The surface covered by the starting binder was a largely aromatic and aliphatic patch, edged with charged side chains, where a helix meets neighbouring strands and loops. It belonged to the target, a type III restriction enzyme C-terminal endonuclease domain-containing protein from Bacillota. All structures and effects described here were predicted by a model and, although plausible, have not been verified by experiment.

Target sequence: MIGTRNYNLKQSYHFTERVSLYAPYTAKLQSVLFDGIRKGVFDSAKFDSQPELQFARVLESDTDVLNWLRPAPQEFNITYNHGHSYEPDFVVETENMIYLIEIKGEDKLNDPDVIAKKKRGIQYCEAASRWGEANGYKGWRYLFIPSQQIMPNSSFSWLARQFQEL

Starting 82-residue minibinder: MKIRIRFFLKFKDPKYAKEAVEVLRDLLGEEKVKVLDENSFEALVDEESEAYVTYKRQLFLKFLYKRGRISEDDVREEREEL

Co-folded model of the target and the binder:
């Protein structure tokens, strides 16, 4: 499969609307491209749930966040469980740390596939942190954020302190 | 664990491909990046450097797109666990 990244995002999805990230939006997200992103690696993104959309707004408002990535298909593939792959919901960079982020409903915590992805995500960040220490780069931390914890007034810094895993 | 990653890019000018190869070689070491032709290369990425290579690639792709240096919007990545 040929995939370029954010500019080919529109080839992977059929968008019927473009909406500012900063505009209220409560309708279905399947065909909506959000733009006006200021701290993203790319200036537009597609979200799969209202908590993910709200989380992007939380990232945009947090002064410690330097860059964030909402991976489109094939943009950030992590291999797990012998050839399976997944993409994190977000990758977030602050001055001191990079976070690999999964947002999931609390009712999914015991799903074997969710557990396997989480285990690999933690291992991925541990390996990255070892390499960063040896080569003068910042560490990585895995965040598993319950979607129910993401509110309009949430702080990314607080979420990171509560839900990071090592 | 070793992961083979092969990037296929179509550059408007071979100097942009050379620039990309230099960035990856600085990150990974000369022996871990193999040029396949003037527009494509293969990188061997270990588990410990994978996160940084993957993230740096996205920043680099953003740079290329914003400057129109890619001859096509064709970026292909092949991953294989070794």
């Amino acid at each position: 499969m040929i995939g370029t990244r954010n500019y080919n995002l529109k080839q992977s999805y059929h968008f019927t609307e473009r909406v500012s990230l900063y505009a209220p939006y409560t309708a279905k997200l399947q065909s909506v491209l959000f733009d006006g992103i200021r701290k993203g690696v790319f200036d537009s993104a597609k979200f799969d749930s209202q908590p993910e959309l709200q989380f992007a707004r939380v990232l945009e408002s947090d002064t410690d966040v330097l860059n964030w990535l909402r991976p489109a298909p094939q943009e950030f593939n992590i291999t797990y469980n012998h050839g399976h792959s997944y993409e994190p919901d977000f990758v977030v960079e602050t001055e001191n740390m990079i976070y690999l982020i999964e947002i999931k409903g609390e009712d999914k915590l015991n799903d074997p596939d969710v557990i396997a992805k989480k285990k690999r995500g933690i291992q991925y960040c541990e390996a990255a942190s070892r390499w960063g220490e040896a080569n003068g780069y910042k560490g990585w931390r895995y965040l598993f954020i319950p979607s129910q914890q993401i509110m309009p007034n949430s702080s990314f810094s607080w979420l990171a302190r509560q839900f990071q895993e090592l | 664990m070793k992961i083979r990653i092969r990037f296929f890019l179509k550059f408007k000018d071979p100097k942009y491909a050379k620039e990309a190869v230099e960035v990856l070689r600085d990150l990974l070491g000369e022996e871990k990046v193999k040029v396949l032709d003037e527009n494509s290369f293969e990188a061997l990425v270990d588990e410990e450097s994978e996160a940084y290579v993957t993230y740096k690639r996205q920043l680099f792709l953003k740079f290329l797109y914003k400057r129109g240096r890619i001859s096509e919007d064709d970026v292909r990545e092949e991953r294989e666990e070794l």

The binder's second helix laid Ala51, Tyr52 and Tyr55 around target Trp140, while Glu48, in the preceding binder loop, formed a salt bridge with target Arg130. Each mutant was made from, and compared with, the best design at that point, called the parent sequence.

V75L enlarged a valine in the binder's fourth strand that grazed target Thr4. The mutant ranked level with the parent sequence and was not kept. Leucine only brushed target Tyr7, so the extra carbon probably buried little surface.

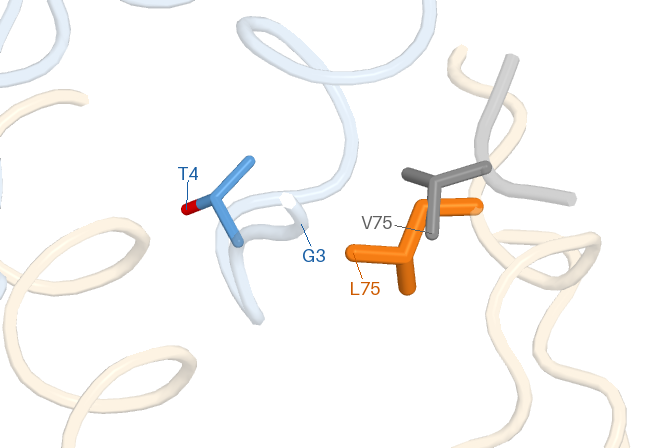
V75L near target Gly3 and Thr4, with the old side chain in gray, the new one in orange and target residues in blue. Each close-up shows one of several predicted models, with close polar atoms joined by dashes; the discussion ignores those that don't recur across predictions.

R76I replaced the next residue in that strand, an arginine in marginal contact with target Met1 and Ile2. The prediction was essentially unchanged, and the parent sequence stayed. Isoleucine found no lasting partner, suggesting that neither side chain contributed much.

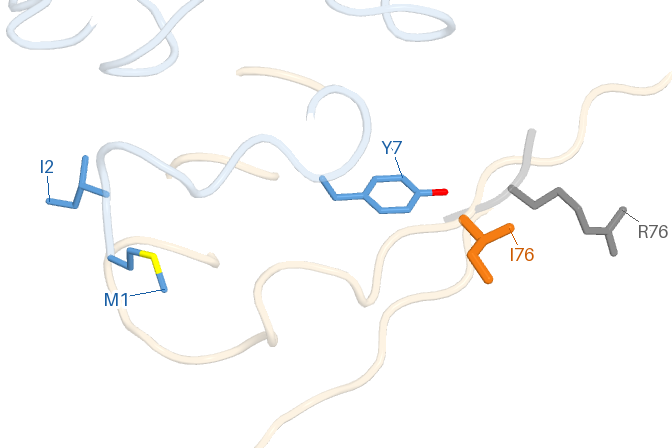
R76I with target Met1, Ile2 and Tyr7.

K66R+R76Y changed the same arginine together with a second-helix lysine that had no stable target contact. This mutant ranked better and became the parent sequence. Binder Arg66 hydrogen-bonded to the backbone of target Gly40 and Phe42 and lay against Asp43, which binder Tyr65 now also reached, while the new Tyr76 had no steady partner. Arginine's several hydrogen-bond donors plausibly suited this target loop, although neither edit was tested alone.

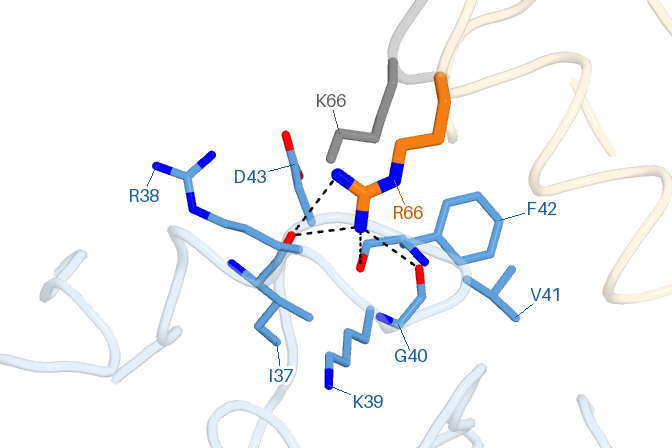
K66R beside target Gly40, Phe42 and Asp43, with the old binder superimposed on the new pose.

In Y52E+D74Y, the strand aspartate had no regular partner, whereas the helix tyrosine sat among target Ile98, Trp131, Tyr137 and Trp140 and hydrogen-bonded to the backbone of Lys138. The pair came out behind in the prediction and was dropped. Glutamate retained only the contacts with target Trp131 and Tyr137, and binder Tyr74 added none. The likeliest cost was putting a charge where a ring had filled a hydrophobic pocket.

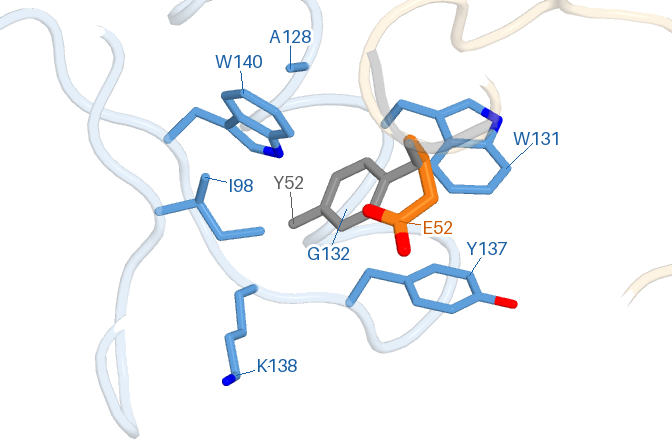
Y52E among target Ile98, Trp131, Tyr137, Lys138 and Trp140.

E48Q+V75A+E81H altered the loop glutamate, then resting on target Trp131, and two strand residues that skimmed target Arg5 and Gly83, respectively. It ranked worse and was set aside. Binder Gln48 still met target Trp131, and the new strand residues made only glancing contacts. Loss of negative charge may have mattered, but the contacts gave no clear explanation.

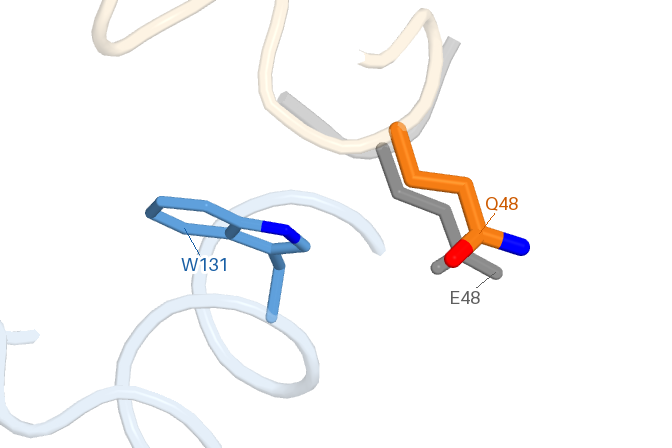
E48Q beside target Trp131.

A17P placed proline in the binder's first helix, where alanine had made no consistent target contact. The mutant was expected to be a stronger binder, and the edit was carried forward. Proline also lay away from the target, although binder Tyr55 gained a contact with target Leu69. Any benefit was presumably indirect, perhaps through a more restricted backbone.

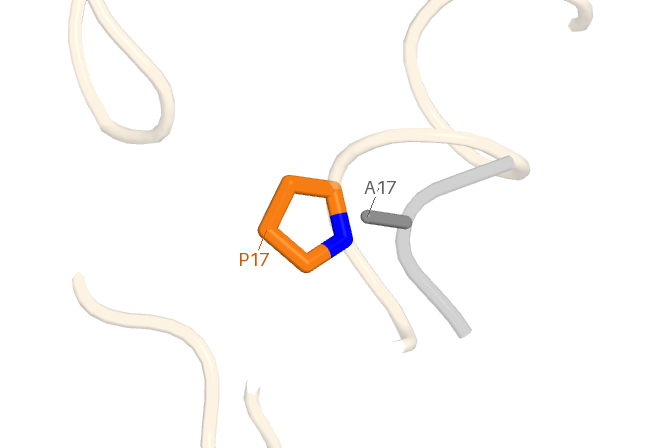
A17P, with no target residue near enough to draw.

N39K exchanged a binder loop asparagine that likewise lay outside the interface. It ranked far worse and was discarded. Lysine did not reach the target, and binder Tyr55 lost its contact with target Leu69, a change that seemed too small to explain the result.

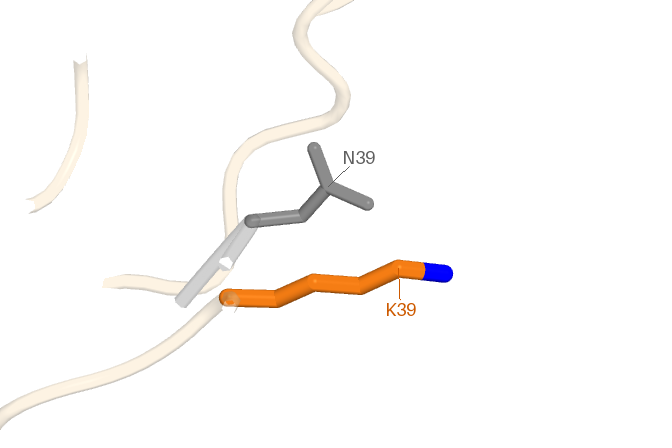
N39K, with no target residue within drawing distance.

L9I+V45P+R57M combined edits at two loop positions lacking target partners with one at a second-helix arginine that hydrogen-bonded to the backbone of target Glu75. The mutant came out ahead in the prediction, and all three edits entered the parent sequence. None of the new residues held a target contact, but binder Leu27 now lay against target Trp131 and Tyr137, and binder Glu50 hydrogen-bonded to target Tyr124. A reseating of the binder may have outweighed the contacts lost at its positions 55, 57 and 62, though no single edit could be credited.

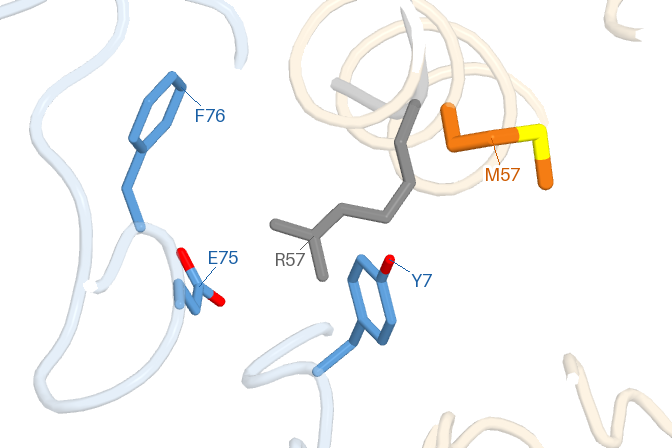
R57M near target Tyr7, Glu75 and Phe76.

S49Y+E50V+Y55K changed three second-helix residues. The serine had touched target Trp131, the glutamate had bonded to target Tyr124, and the tyrosine had rested on target Val91, Ile98 and Trp140 while hydrogen-bonding to Glu93. Expected to be a much weaker binder, the mutant was rejected. The model could not place it reliably on the target. Lysine in a mostly nonpolar site was a plausible cause, but the other edits may have contributed.

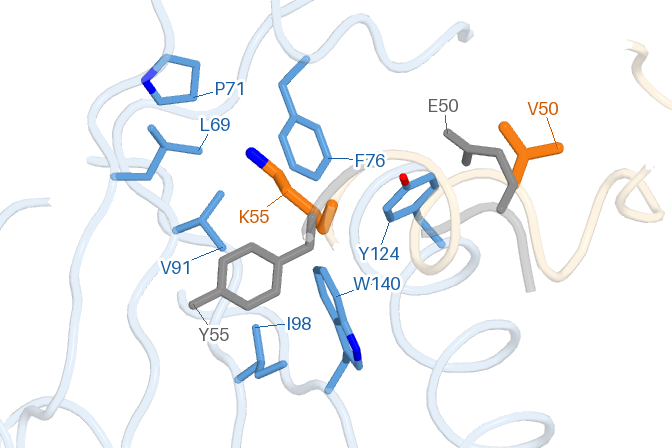
Y55K+E50V near target Val91, Ile98, Tyr124 and Trp140, with the mutant superimposed on the earlier pose.

E48W+Y76E replaced the glutamate that lay on target Ala127 and paired with Arg130, along with a strand tyrosine that by now touched target Thr4 and Asn6. It fell far behind in the prediction and was not retained. Binder Trp48 met target Trp131 instead, and binder Glu76 kept only target Thr4. Binder Leu27 lost its contacts and Glu50 its hydrogen bond, suggesting that the edits disturbed the fit against the target helix besides removing a salt bridge.

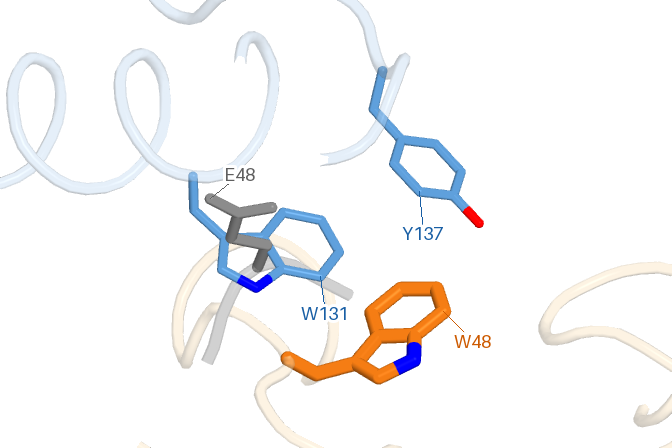
E48W beside target Trp131 and Tyr137, with the old binder overlaid on the new pose.

E48D+E50Q+Y65F made conservative changes to residues that contacted, in turn, target Ala127 and Arg130, target Tyr124, and target Lys10 and Leu9. The mutant ranked far worse, leaving the parent sequence in place. Binder Asp48 touched target Ala127 and Trp131 without a salt bridge, binder Gln50 stayed against target Tyr124 without a hydrogen bond, and binder Phe65 shifted to target Phe42. The lost polar interactions offered a possible explanation.

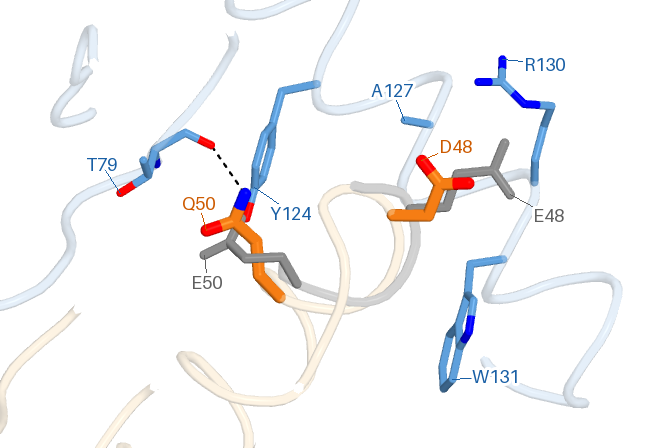
E48D+E50Q with target Tyr124, Ala127, Arg130 and Trp131.

E47A trimmed a loop glutamate that only brushed target Ala127. A much weaker binder was predicted, and the edit was dropped. Alanine had no stable partner, and nearby binder Glu48 and Glu50 fitted less closely against target Arg130 and Tyr124. The glutamate may have helped position its neighbours, since its own contact hardly accounted for the effect.

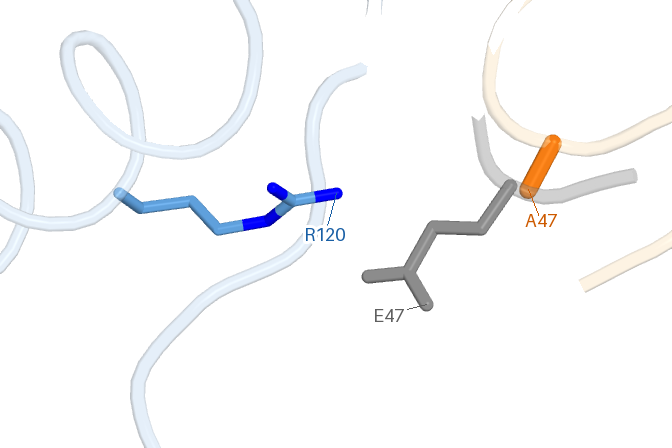
E47A near target Arg120.

E48W+E50W+Y55K removed the glutamates that engaged target Arg130 and Tyr124, together with the tyrosine seated by target Ile98 and Trp140. This combination ranked far worse and was not adopted. No dependable binding arrangement emerged, so new contacts could not be assigned. Crowding by the tryptophans, loss of the acids and burial of lysine were all possible causes.

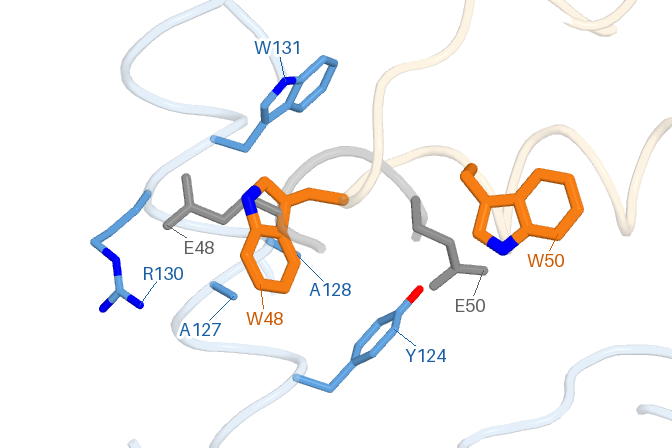
E48W+E50W beside target Tyr124, Ala127, Arg130 and Trp131.

E47R+E77L+E80S edited three binder glutamates. The first grazed target Ala127, the second joined target Arg5 through both backbone pairing and a salt bridge and hydrogen-bonded to Tyr7, and the third touched target Met1. The mutant ranked about the same, so the parent sequence stood. The binder shifted, leaving the new residues with slight contacts at most, while its Tyr55 gained target Leu69 and its Lys62 gained target Lys39 and Gly40. These may have offset the losses. In this combination, at least, binder position 47 did not need a negative charge.

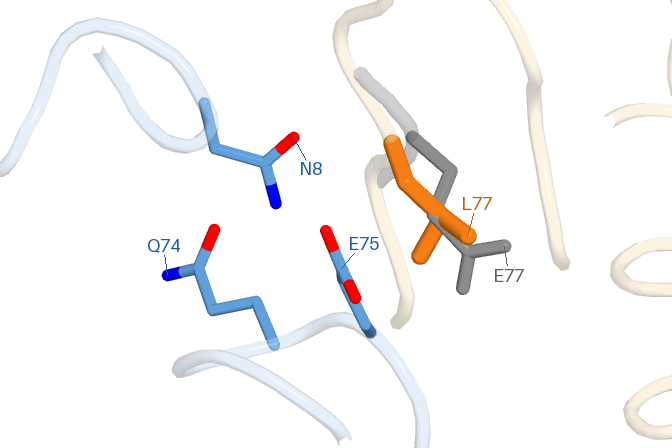
E77L near target Asn8, Gln74 and Glu75, with the old binder superimposed on the new pose.

A51L+Y55M changed a helix alanine nestled against target Tyr124 and Trp140 and the tyrosine that spanned target Val91, Glu93, Ile98 and Trp140. It came out far behind in the prediction and was discarded. Its position on the target was uncertain. Leucine may have been too large for the space, and methionine could supply neither a ring nor a hydroxyl, so hydrophobicity alone appeared insufficient.

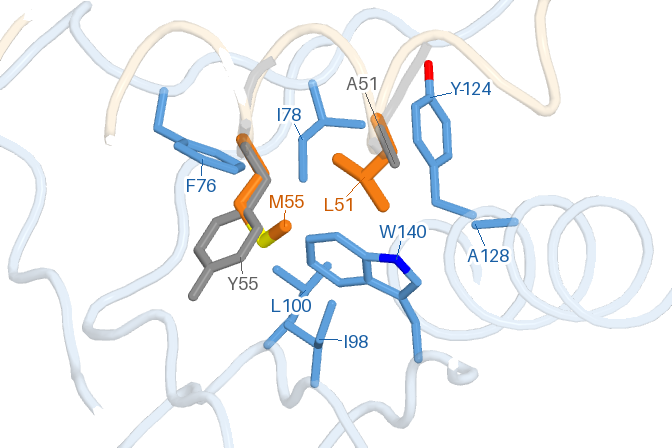
A51L+Y55M among target Phe76, Ile98, Tyr124 and Trp140.

E48D+R79Q shortened the acid paired with target Arg130 and replaced a strand arginine that lay close to target Arg5 and made backbone hydrogen bonds with Ile2 and Gly3. The mutant was expected to bind far more weakly and was not kept. Aspartate preserved the salt bridge this time, but binder Glu50 lost target Tyr124, and binder Gln79 bonded only to target Gly3. The shorter acid may have displaced the loop, or the strand pairing may have suffered; keeping the salt bridge was not enough.

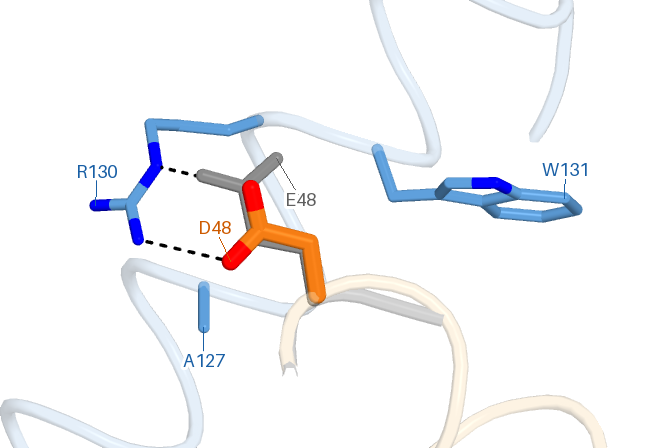
E48D with target Ala127, Arg130 and Trp131.

F60K substituted lysine for a second-helix phenylalanine with no persistent target contact. It ranked better and was retained. Lysine also stayed clear of the target, so the contacts did not explain the gain, which may have arisen within the binder itself.

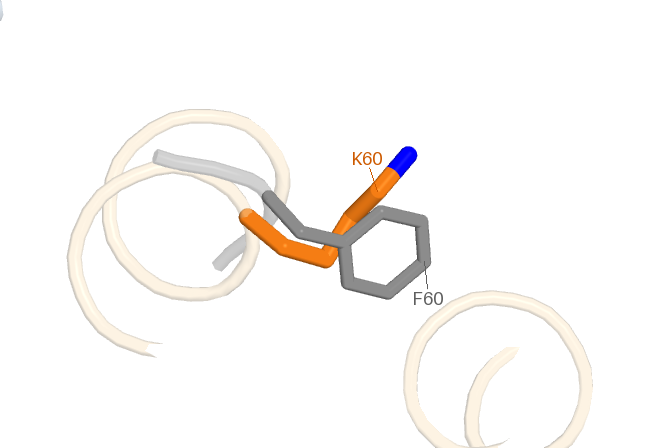
F60K, with no target residue close enough to show.

This mutant was the best design overall. It carried L9I+A17P+V45P+R57M+F60K+K66R+R76Y, ranked far better than the starting design and had a confidently predicted interface.

Final sequence: MKIRIRFFIKFKDPKYPKEAVEVLRDLLGEEKVKVLDENSFEALPDEESEAYVTYKMQLKLKFLYRRGRISEDDVYEEREEL

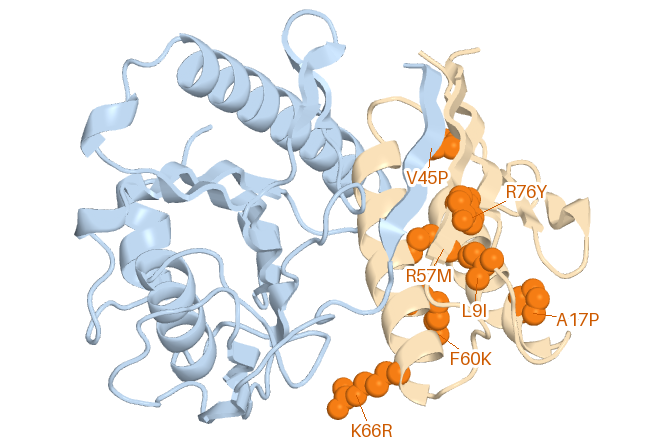
The final complex, with the target in pale blue, the binder in pale orange and side chains that differ from the start as orange spheres.

Taken together, the predictions favored a binder helix with a small residue at position 51 and tyrosines at 52 and 55. Their rings filled the hydrophobic surface around target Ile98 and Trp140 and offered hydrogen bonds to target Glu93, Asn67 and the Lys138 backbone. Beside this core, the preferred designs kept glutamates at binder positions 48 and 50, facing target Arg130 and Tyr124, with binder Leu27 against target Trp131 and Tyr137. Farther along the helix, binder Lys62, Tyr65 and Arg66 gathered around target Phe42. Alternate binder residues from 73 to 81 paired with the target's N-terminal segment through the backbone, and several side-chain changes in that stretch were tolerated.

The predictions disfavored mutants that replaced either core tyrosine, enlarged binder Ala51, or shortened, neutralized or enlarged the two glutamates, although all of this evidence came from combined edits. Single edits with little or no target contact also mattered: the model preferred proline at binder position 17 and lysine at 60, and strongly disfavored lysine at 39 and alanine at 47.